# A nanobody against a Bacillus helix-turn-helix protein

Let's begin with the surface our binder covers: a stretch of strand, a neighbouring helical face with its loops, and a C-terminal tail. These belong to a helix-turn-helix protein from an unclassified Bacillus, and our sequence may be just one domain of it.

Here is the target: MGGDAVKLTLNVEKVKEYMKFKGWDERALAEEMGVSYEQVYRVFRGLRNPGNEFIAKILKTCAGADFEQLFIFDEVLPKGNDDSNINF

And here is the starting nanobody: QVKLEESGGGSVQTGGSLRLTCAASGRTDNIYKMGWFRQAPGKEREFVSGITWGSGRTGYADSVKGRFTISRDNAKNTVDLQMNSLKPEDTAIYYCAALVFDVSGGELWLIIYWGQGTQVTVSS

Modelled complex:
């Protein structure tokens, strides 16, 4: 039996590597995303978990990045061969 | 929530072609990948083809390479599977699938959604 969901976290270090490639600091990233600097500041320091809108904007703004690298997969959920279904 | 609706299935003779379309609706801002699986009677569901939403990178099962082509339209939130040179072995229910990021309970998830399936029948 495979799971229908896999928990993950935003890999802030990989986002910062992409930002360095683009020449962006956190304020520039916030501007590109259309969010406040304070929101980027809090998410990047673990002071606030990203919400659905923040994730959508990361995906759009960092579309040039390999999305698999921007996230860390958490394997606390029951494992099975269904991990391949999530990674298709 | 994301809802997936397949269309384009049907019956065709060996060597024929069909084009499947999957339309995603609902919260589509966080789609990571979409793709197609298929299941013939008495067999396990198997991967057919997938496409990443951001980069457009495609993948195909060996059994369909060179015959099937996946494409996407991000503006319409659709993915198509063009199936050419169809064989009786391609007879199956074809399911659209989407991997979608979702934040729930303060946690970030990658969730798979399935369509209801569309029948493809290839006669000899």
């Amino acid at each position: 039996m495979g799971g229908d969901a896999v928990k993950l976290t935003l890999n802030v270090e990989k986002v910062k590597e992409y930002m360095k490639f683009k020449g962006w600091d956190e304020r520039a990233l916030a501007e590109e995303m259309g969010v406040s600097y304070e929101q980027v500041y809090r998410v990047f320091r673990g002071l606030r978990n990203p919400g659905n809108e923040f994730i959508a904007k990361i995906l759009k703004t960092c579309a040039g990045a390999d999305f698999e690298q921007l996230f860390i997969f958490d394997e606390v959920l029951p494992k099975g061969n269904d991990d391949s279904n999530i990674n298709f | 929530q994301v809802k997936l609706e397949e269309s384009g299935g049907g019956s065709v003779q060996t060597g024929g072609s069909l084009r499947l379309t999957c339309a995603a609706s609902g919260r589509t801002d966080n789609i990571y990948k979409m793709g197609w699986f298929r299941q013939a009677p008495g067999k396990e569901r198997e991967f057919v083809s997938g496409i990443t939403w951001g980069s457009g990178r495609t993948g195909y099962a060996d059994s369909v390479k060179g015959r099937f082509t996946i494409s996407r339209d991000n503006a319409k939130n659709t993915v198509d599977l063009q199936m050419n040179s169809l064989k009786p072995e391609d007879t199956a229910i074809y399911y659209c699938a989407a991997l979608v990021f979702d934040v729930s309970g303060g946690e970030l998830w990658l969730i798979i959604y399935w369509g209801q399936g569309t029948q493809v029948t290839v006669s000899s």

Every structure is modelled and every binding outcome predicted; nothing here is measured. Numbering runs sequentially along each chain, without an antibody scheme. Each step changes the best design so far, which we call the template.

## The strand and its surroundings

We start with p.Gly50Ala in CDR2 and p.Leu108Tyr in CDR3. So, this variant versus the template: it is predicted to bind far more weakly. Binder Leu108 pairs its backbone with target Leu8 and nestles against target Leu8, Thr9, Ile55 and Phe71. Tyrosine may be too large there, but the variant cannot be placed reliably, and two changes come together.

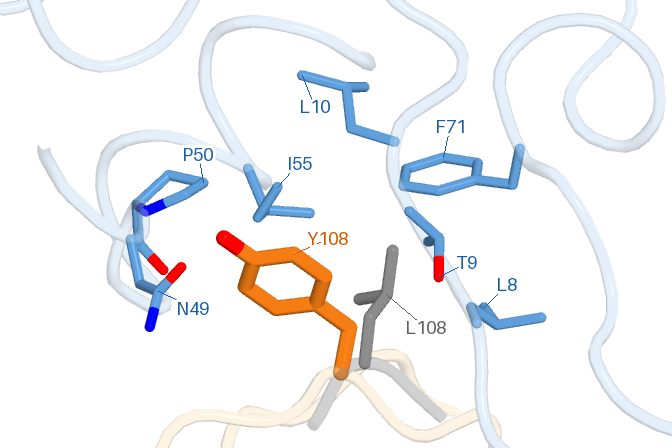
Here is p.Leu108Tyr, old side chain gray and new orange, with target residues including Leu8, Ile55 and Phe71 in blue. Only one of the repeated predictions is pictured each time, with dashes for its possible hydrogen bonds; the text follows the consensus of the predictions, so the two can differ.

Next come p.Gly35Ala in CDR1 and p.Glu107Leu in CDR3, and their predicted label is affinity-reducing. Binder position 35 only grazes target Phe88 either way. Leucine at 107 still lies against target Lys7 but cannot form glutamate's salt bridge, which is the likelier cost.

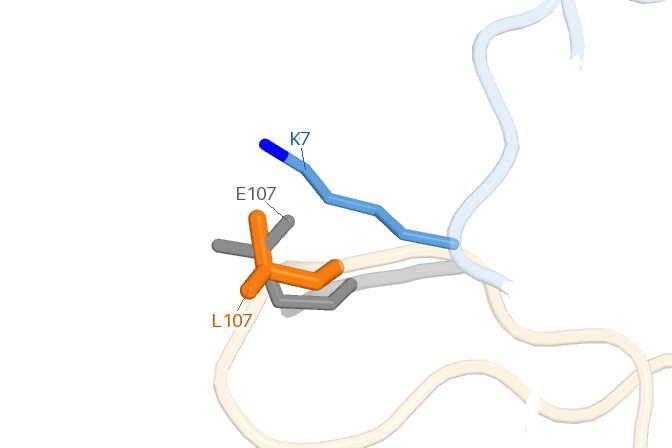
This is p.Glu107Leu beside target Lys7.

Now we have a binder carrying p.Asn30Asp and p.Tyr32Val in CDR1 and p.Leu110Arg in CDR3, which is predicted to fall far short of the template. In the template, Asn30 hydrogen-bonds to target Asn52 and Ala56, Tyr32 rests on target Phe67, and Leu110 meets target Leu8 and Phe73. Putting a charge among those last two could be costly, though we have no trustworthy geometry to check.

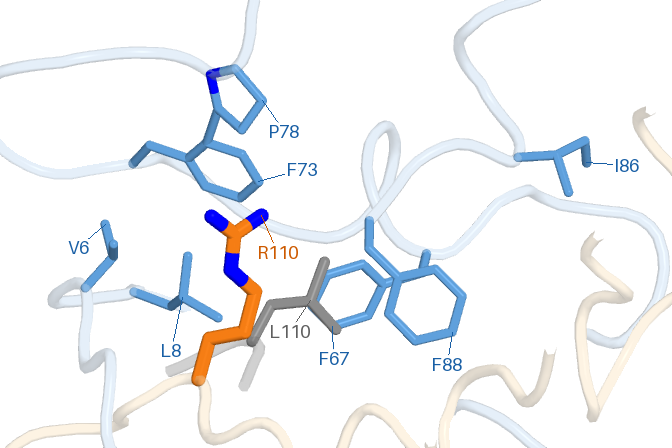
We see p.Leu110Arg with target Val6, Leu8, Phe67 and Phe73.

The next step combines p.Ala97Ile, p.Val103Asn and p.Leu110Tyr, all in CDR3. According to the prediction, this variant binds far worse than the template. Binder Ala97 normally touches target Phe88, and binder Val103 lies on target Gly51 and Asn52. Extra bulk at 97 or 110 may crowd the interface, but with no dependable model of the complex, that remains a guess.

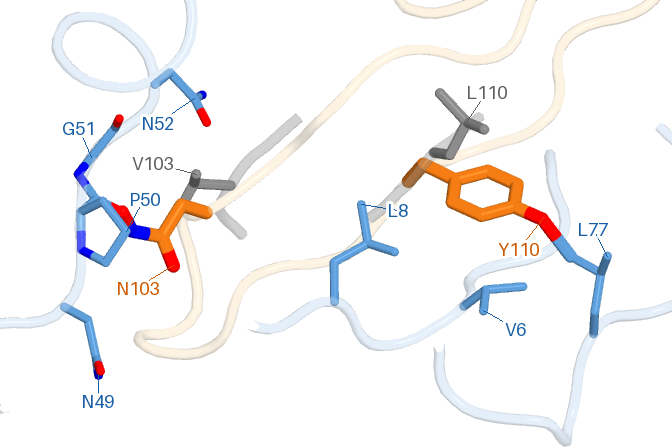
Here are p.Leu110Tyr and p.Val103Asn with target Val6, Leu8, Gly51 and Asn52.

## Where the target's two ends meet

Introducing p.Ile112His alone, late in CDR3, lowers the predicted affinity. Isoleucine packs against target Asp4 and Ile86, bridging the two ends of the chain. Histidine adds hydrogen bonds to the backbone of target Gly3 and Asp4 but gives up that packing, and binder Lys33 loses its hydrogen bond to target Phe88. Nonpolar contact seems worth more here than extra polar bonds.

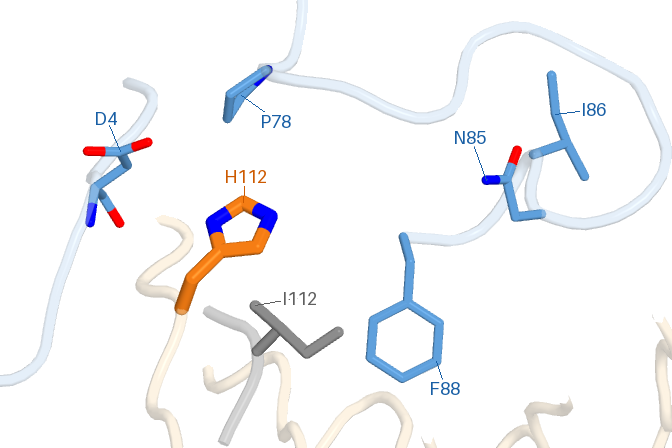
This is p.Ile112His near target Asp4, Ile86 and Phe88.

With p.Ile111Val and p.Ile112Leu, the modelled complex is likely tighter than the template's. Binder position 111 only skims target Asp4 and Ala5, before and after. Leucine at 112 keeps isoleucine's contacts and also reaches target Ser84, so its different branching may fit better, although neither change is tested alone. Both enter the template.

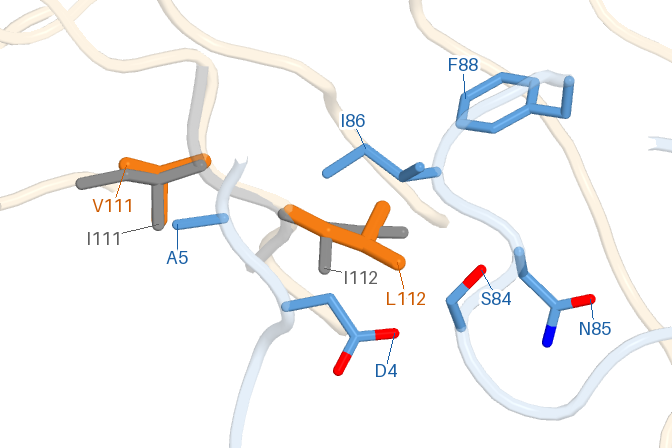
We see p.Ile112Leu and p.Ile111Val with target Asp4, Ala5, Ser84 and Ile86.

## The hydrophobic patch and the strand's edge

Now take p.Gly50Asp with p.Leu108Val. Against our new template, the variant is predicted to bind far more weakly. The aspartate gains packing on target Phe88. The valine keeps the backbone pairing but no longer reaches target Thr9 or Phe71, and binder Lys33 again loses its hydrogen bond to the tail. Recalling the tyrosine, we can infer that position 108 prefers leucine's size, though position 50 changes both times.

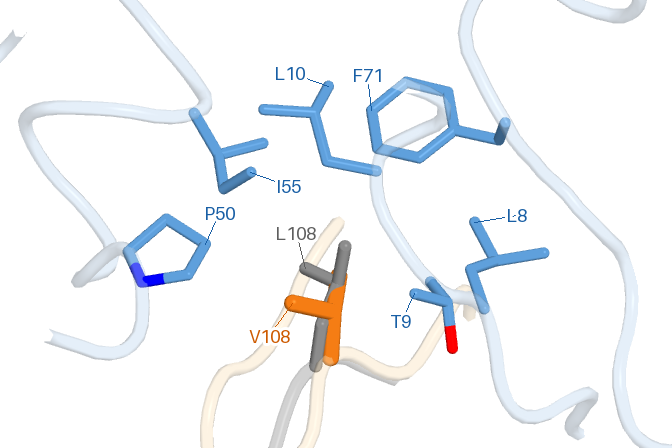
Here is p.Leu108Val among target Leu8, Thr9, Ile55 and Phe71.

For p.Gly35Lys, p.Gly54Leu and p.Phe101Ile, one in each CDR, the computed verdict is reduced affinity. Binder Lys35 only brushes the tail, while binder Leu54 meets target Leu59 and Lys60. Isoleucine at 101 keeps the ring's target partners, Leu8, Ile55, Leu59 and Phe71, and adds Phe67. But the binder shifts, and its framework Phe37 leaves target Asn85 and Phe88, which may outweigh the local gains.

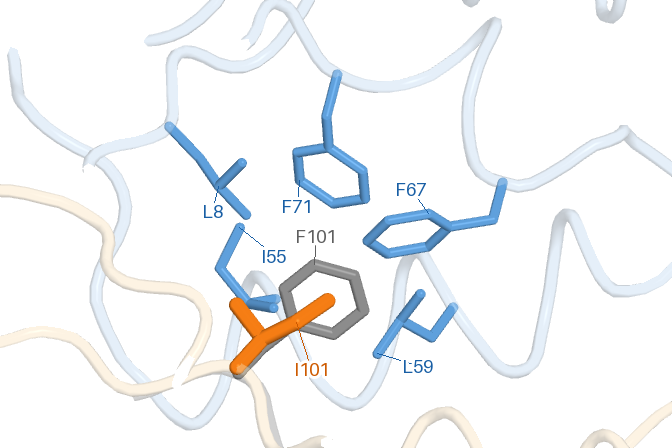
This is p.Phe101Ile among target Leu8, Ile55, Leu59, Phe67 and Phe71.

Consider next a binder carrying p.Asp29Phe in CDR1 and p.Leu110Val, which is expected to underperform the template by a wide margin. Binder Asp29 rests on target Ala56, whereas phenylalanine finds no lasting partner. Valine at 110 keeps the backbone bond to target Val6 but trades target Phe73 for Phe67. Being hydrophobic may not suffice here without leucine's reach.

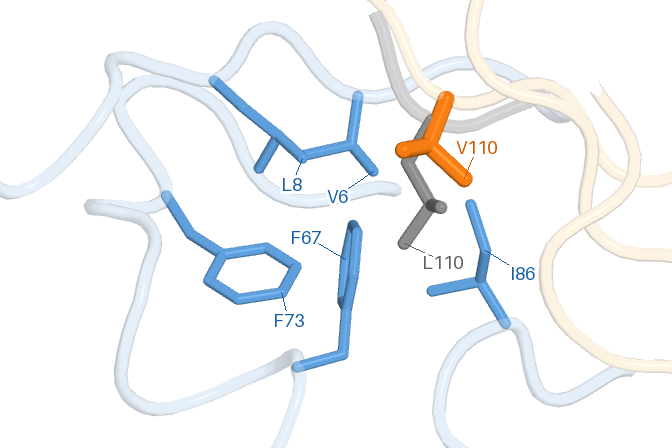
We see p.Leu110Val with target Val6, Leu8, Phe67 and Phe73.

Then comes p.Glu107Trp by itself. According to the prediction, it binds worse than the template. Tryptophan still leans on target Lys7, but the salt bridge goes, along with more distant contacts to target Ala56 and Asn85. As with leucine earlier, packing apparently cannot replace the negative charge.

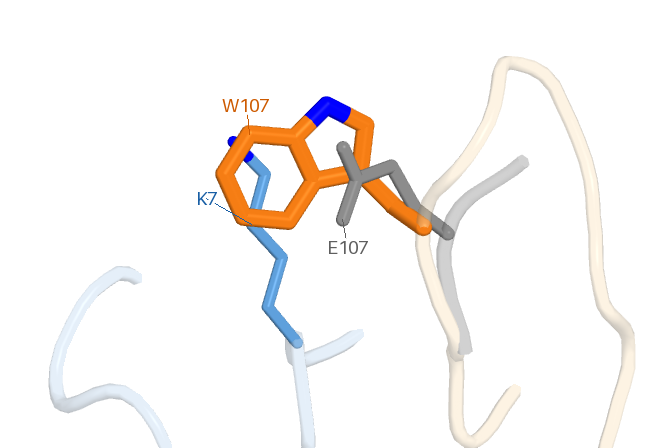
Here is p.Glu107Trp next to target Lys7.

## From the helical face across to the strand

Introducing p.Asn30Leu into CDR1 raises the predicted affinity. In the template, asparagine touches target Ala56 and hydrogen-bonds to its backbone. Leucine gives up that bond and spreads across target Asn52, Ile55 and Ala56. This part of the helix seems to prefer a nonpolar cover, and we carry the change forward.

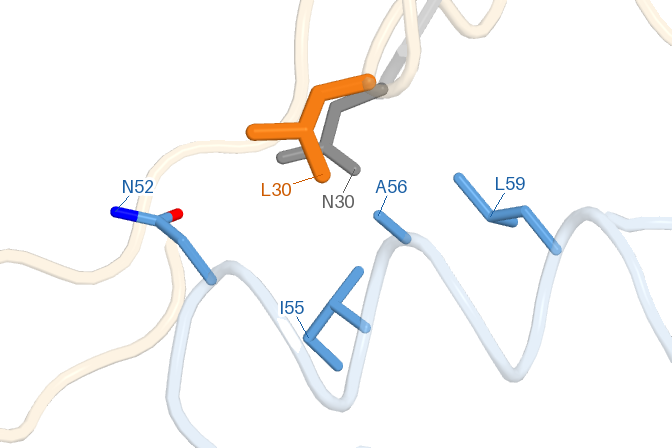
This is p.Asn30Leu against target Asn52, Ile55, Ala56 and Leu59.

With p.Asp29Ile and p.Glu107Arg, the modelled complex is likely far looser than the template's. Binder position 29 again loses target Ala56. Arginine puts a positive charge beside target Lys7, presumably turning attraction into repulsion. Packing suffers elsewhere too: binder Leu30 leaves target Ile55, and binder Leu108 leaves target Thr9.

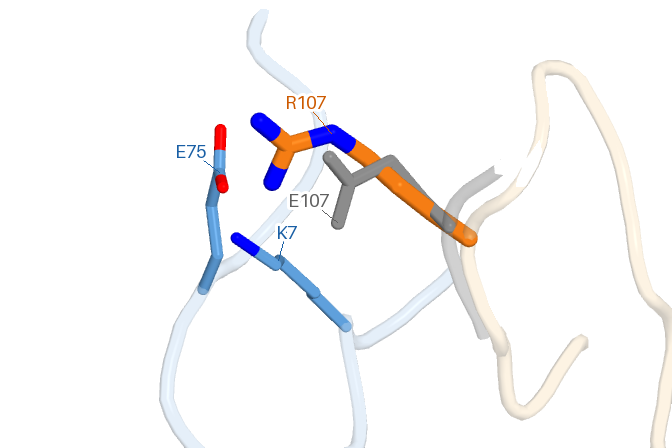
We see p.Glu107Arg with target Lys7 and Glu75.

Now we combine p.Tyr32Phe, p.Thr52Asn in CDR2, and p.Glu107Pro. So, variant versus template: the variant is predicted to bind more weakly. Without its hydroxyl, binder residue 32 loses a hydrogen bond to target Glu68, though it gains target Phe73. Binder residue 52, previously without a steady partner, merely grazes that glutamate. Proline lets go of target Lys7, so the missing salt bridge is again a suspect.

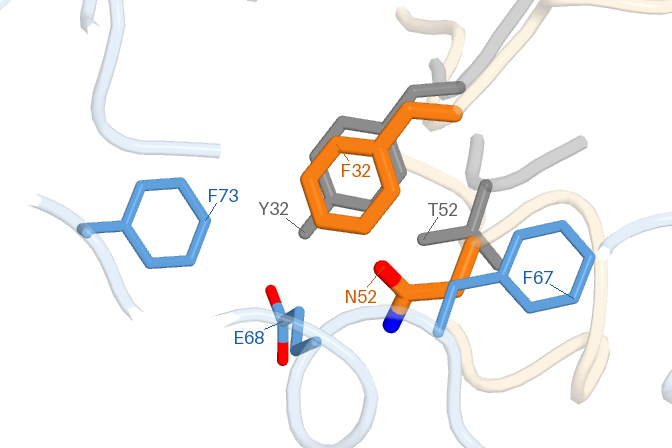
Here are p.Tyr32Phe and p.Thr52Asn near target Phe67, Glu68 and Phe73.

For p.Tyr32Phe with p.Leu108Tyr and p.Leu110Ile, the predicted label is strongly affinity-reducing. Both template leucines pair their backbones with the target strand while their side chains cover hydrophobic residues. No reliable arrangement emerges for the variant, so we can only suspect that a bulky ring and an earlier branch point disturb that fit.

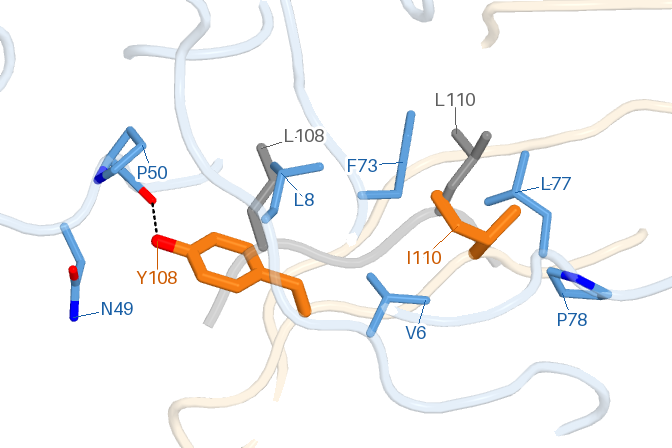
These are p.Leu108Tyr and p.Leu110Ile with target Val6, Leu8, Pro50 and Phe73.

## The loops and the rim

Here we have a binder carrying p.Gly50Lys, p.Gly54Asn and p.Val103Ser, which is predicted to outperform the template. Where the glycines hardly make contact, binder Lys50 now lies against target Phe88, and binder Asn54 meets target Phe67 and bonds to the backbone of target Ala65.

Serine at 103 adds hydrogen bonds to the backbone of target Pro50, Gly51 and Asn52, and both it and binder Ser104 bond to that asparagine's side chain. A small hydroxyl plausibly suits the start of a helix, where backbone groups lack partners. We cannot divide the credit, and all three changes join the template.

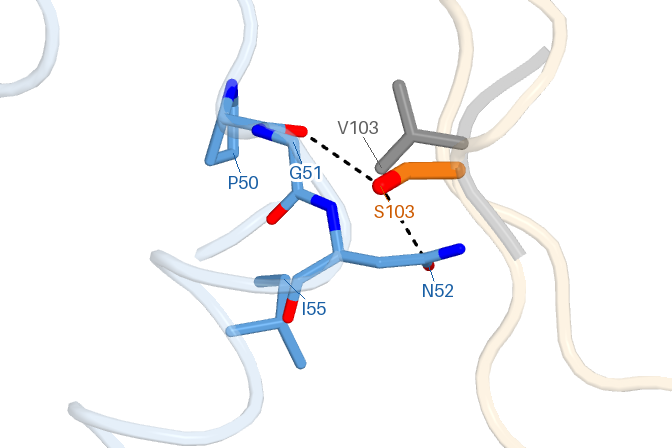
We see p.Val103Ser beside target Pro50, Gly51 and Asn52.

At the same position, we try p.Ser103Tyr. According to the prediction, it binds far worse than the template. Tyrosine packs along target Asn49 through Asn52 and bonds to Asn49, but serine's bonds to the target backbone vanish. Further off, binder Arg27 loses its salt bridge to target Glu53, and binder Asn54 its bond to target Ala65. A hydroxyl on a long ring seems unable to do serine's job.

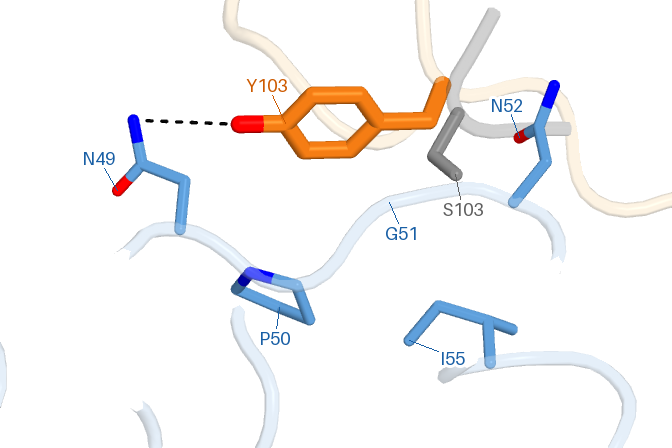
This is p.Ser103Tyr with target Asn49, Pro50, Gly51 and Asn52.

Introducing p.Arg57Lys into CDR2 leaves the predicted affinity about the same. Arginine forms a salt bridge with target Glu68, while lysine holds no consistent contact. That bridge may be dispensable because binder Lys33 also pairs with the glutamate. The template keeps its arginine.

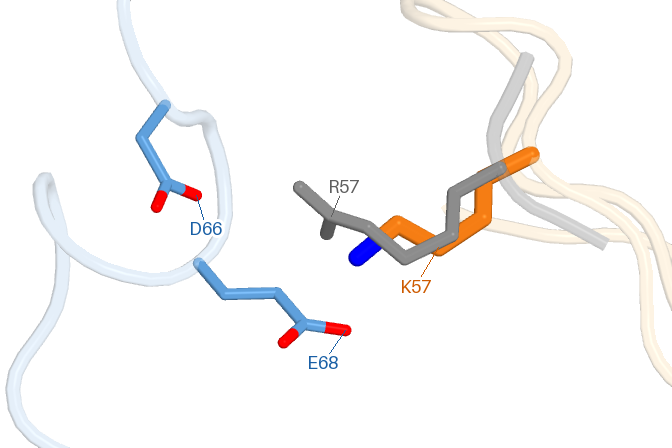
Here is p.Arg57Lys near target Asp66 and Glu68.

With p.Arg27Lys and p.Leu30Phe in CDR1, plus p.Ala97Pro, the modelled complex is likely far looser than the template's. Lysine drops the salt bridge to target Glu53. Phenylalanine touches only target Asn52, abandoning Ile55 and Ala56, which suggests a ring fits this helix less well than leucine. Proline still meets target Phe88, but binder Asp29 and Asn54 lose contacts, so the cost may be shared.

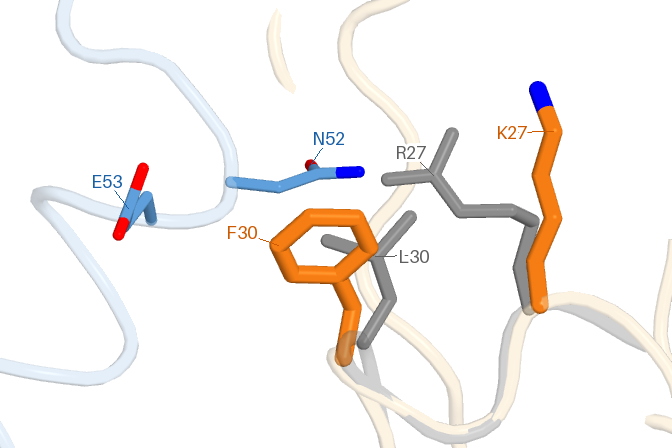
We see p.Leu30Phe and p.Arg27Lys near target Asn52 and Glu53, with the old binder laid onto the new pose.

Now take p.Asn54Phe with p.Trp109Tyr and p.Val111Glu in CDR3. Set against the template, this variant is predicted to bind more weakly. Phenylalanine gains packing on target Leu59, Lys60 and Ala63 but forfeits the bond to target Ala65. The smaller ring at 109 keeps target Val6 and Lys7 but loses Ala5, and binder residue 111 remains peripheral. Binder Ser103 also loses its bond to target Gly51, so several small losses may add up.

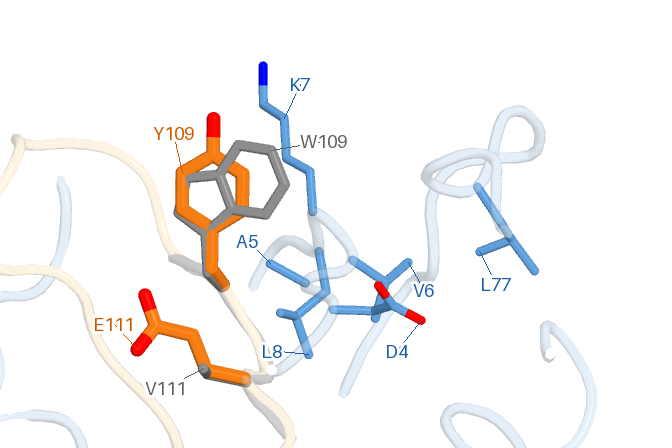
These are p.Trp109Tyr and p.Val111Glu along target Asp4, Ala5, Val6 and Lys7.

## The whole interface

The best design carries p.Asn30Leu, p.Gly50Lys, p.Gly54Asn, p.Val103Ser, p.Ile111Val and p.Ile112Leu. It is predicted to bind far better than the starting nanobody, and its interface is modelled with confidence.

Here is its sequence: QVKLEESGGGSVQTGGSLRLTCAASGRTDLIYKMGWFRQAPGKEREFVSKITWNSGRTGYADSVKGRFTISRDNAKNTVDLQMNSLKPEDTAIYYCAALVFDSSGGELWLVLYWGQGTQVTVSS

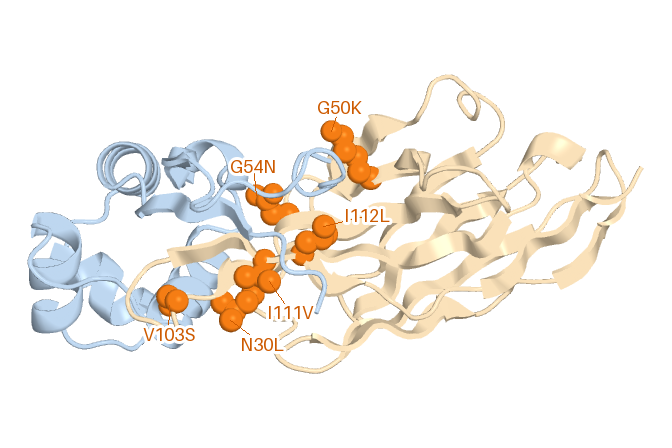
This is the whole final complex, target pale blue and binder pale orange, with side chains that differ from the start as orange spheres.

So what does this target want? Along its strand, the predictions favor a CDR3 that pairs backbone to backbone through leucines at 108, 110 and 112, with a glutamate at 107 facing target Lys7. Binder Phe101 covers the hydrophobic patch alongside.

On the helical face, they favor leucine at binder position 30 and a small hydrogen-bonding serine at 103. Asparagine at 54 and lysine at 50 belong to the favored combination, though neither is tested alone. That lysine joins binder Lys33, Phe37, Phe47, Ala97 and Leu99 around the tail's Phe88. Binder position 57 tolerates lysine in place of arginine.

The predictions argue against removing or reversing the binder's charge at 107, placing tyrosine at 103, or putting histidine at 112. They also counsel leaving binder Asp29, Leu108 and Leu110 in place: every variant replacing one is predicted to bind far worse, although each carries other changes too.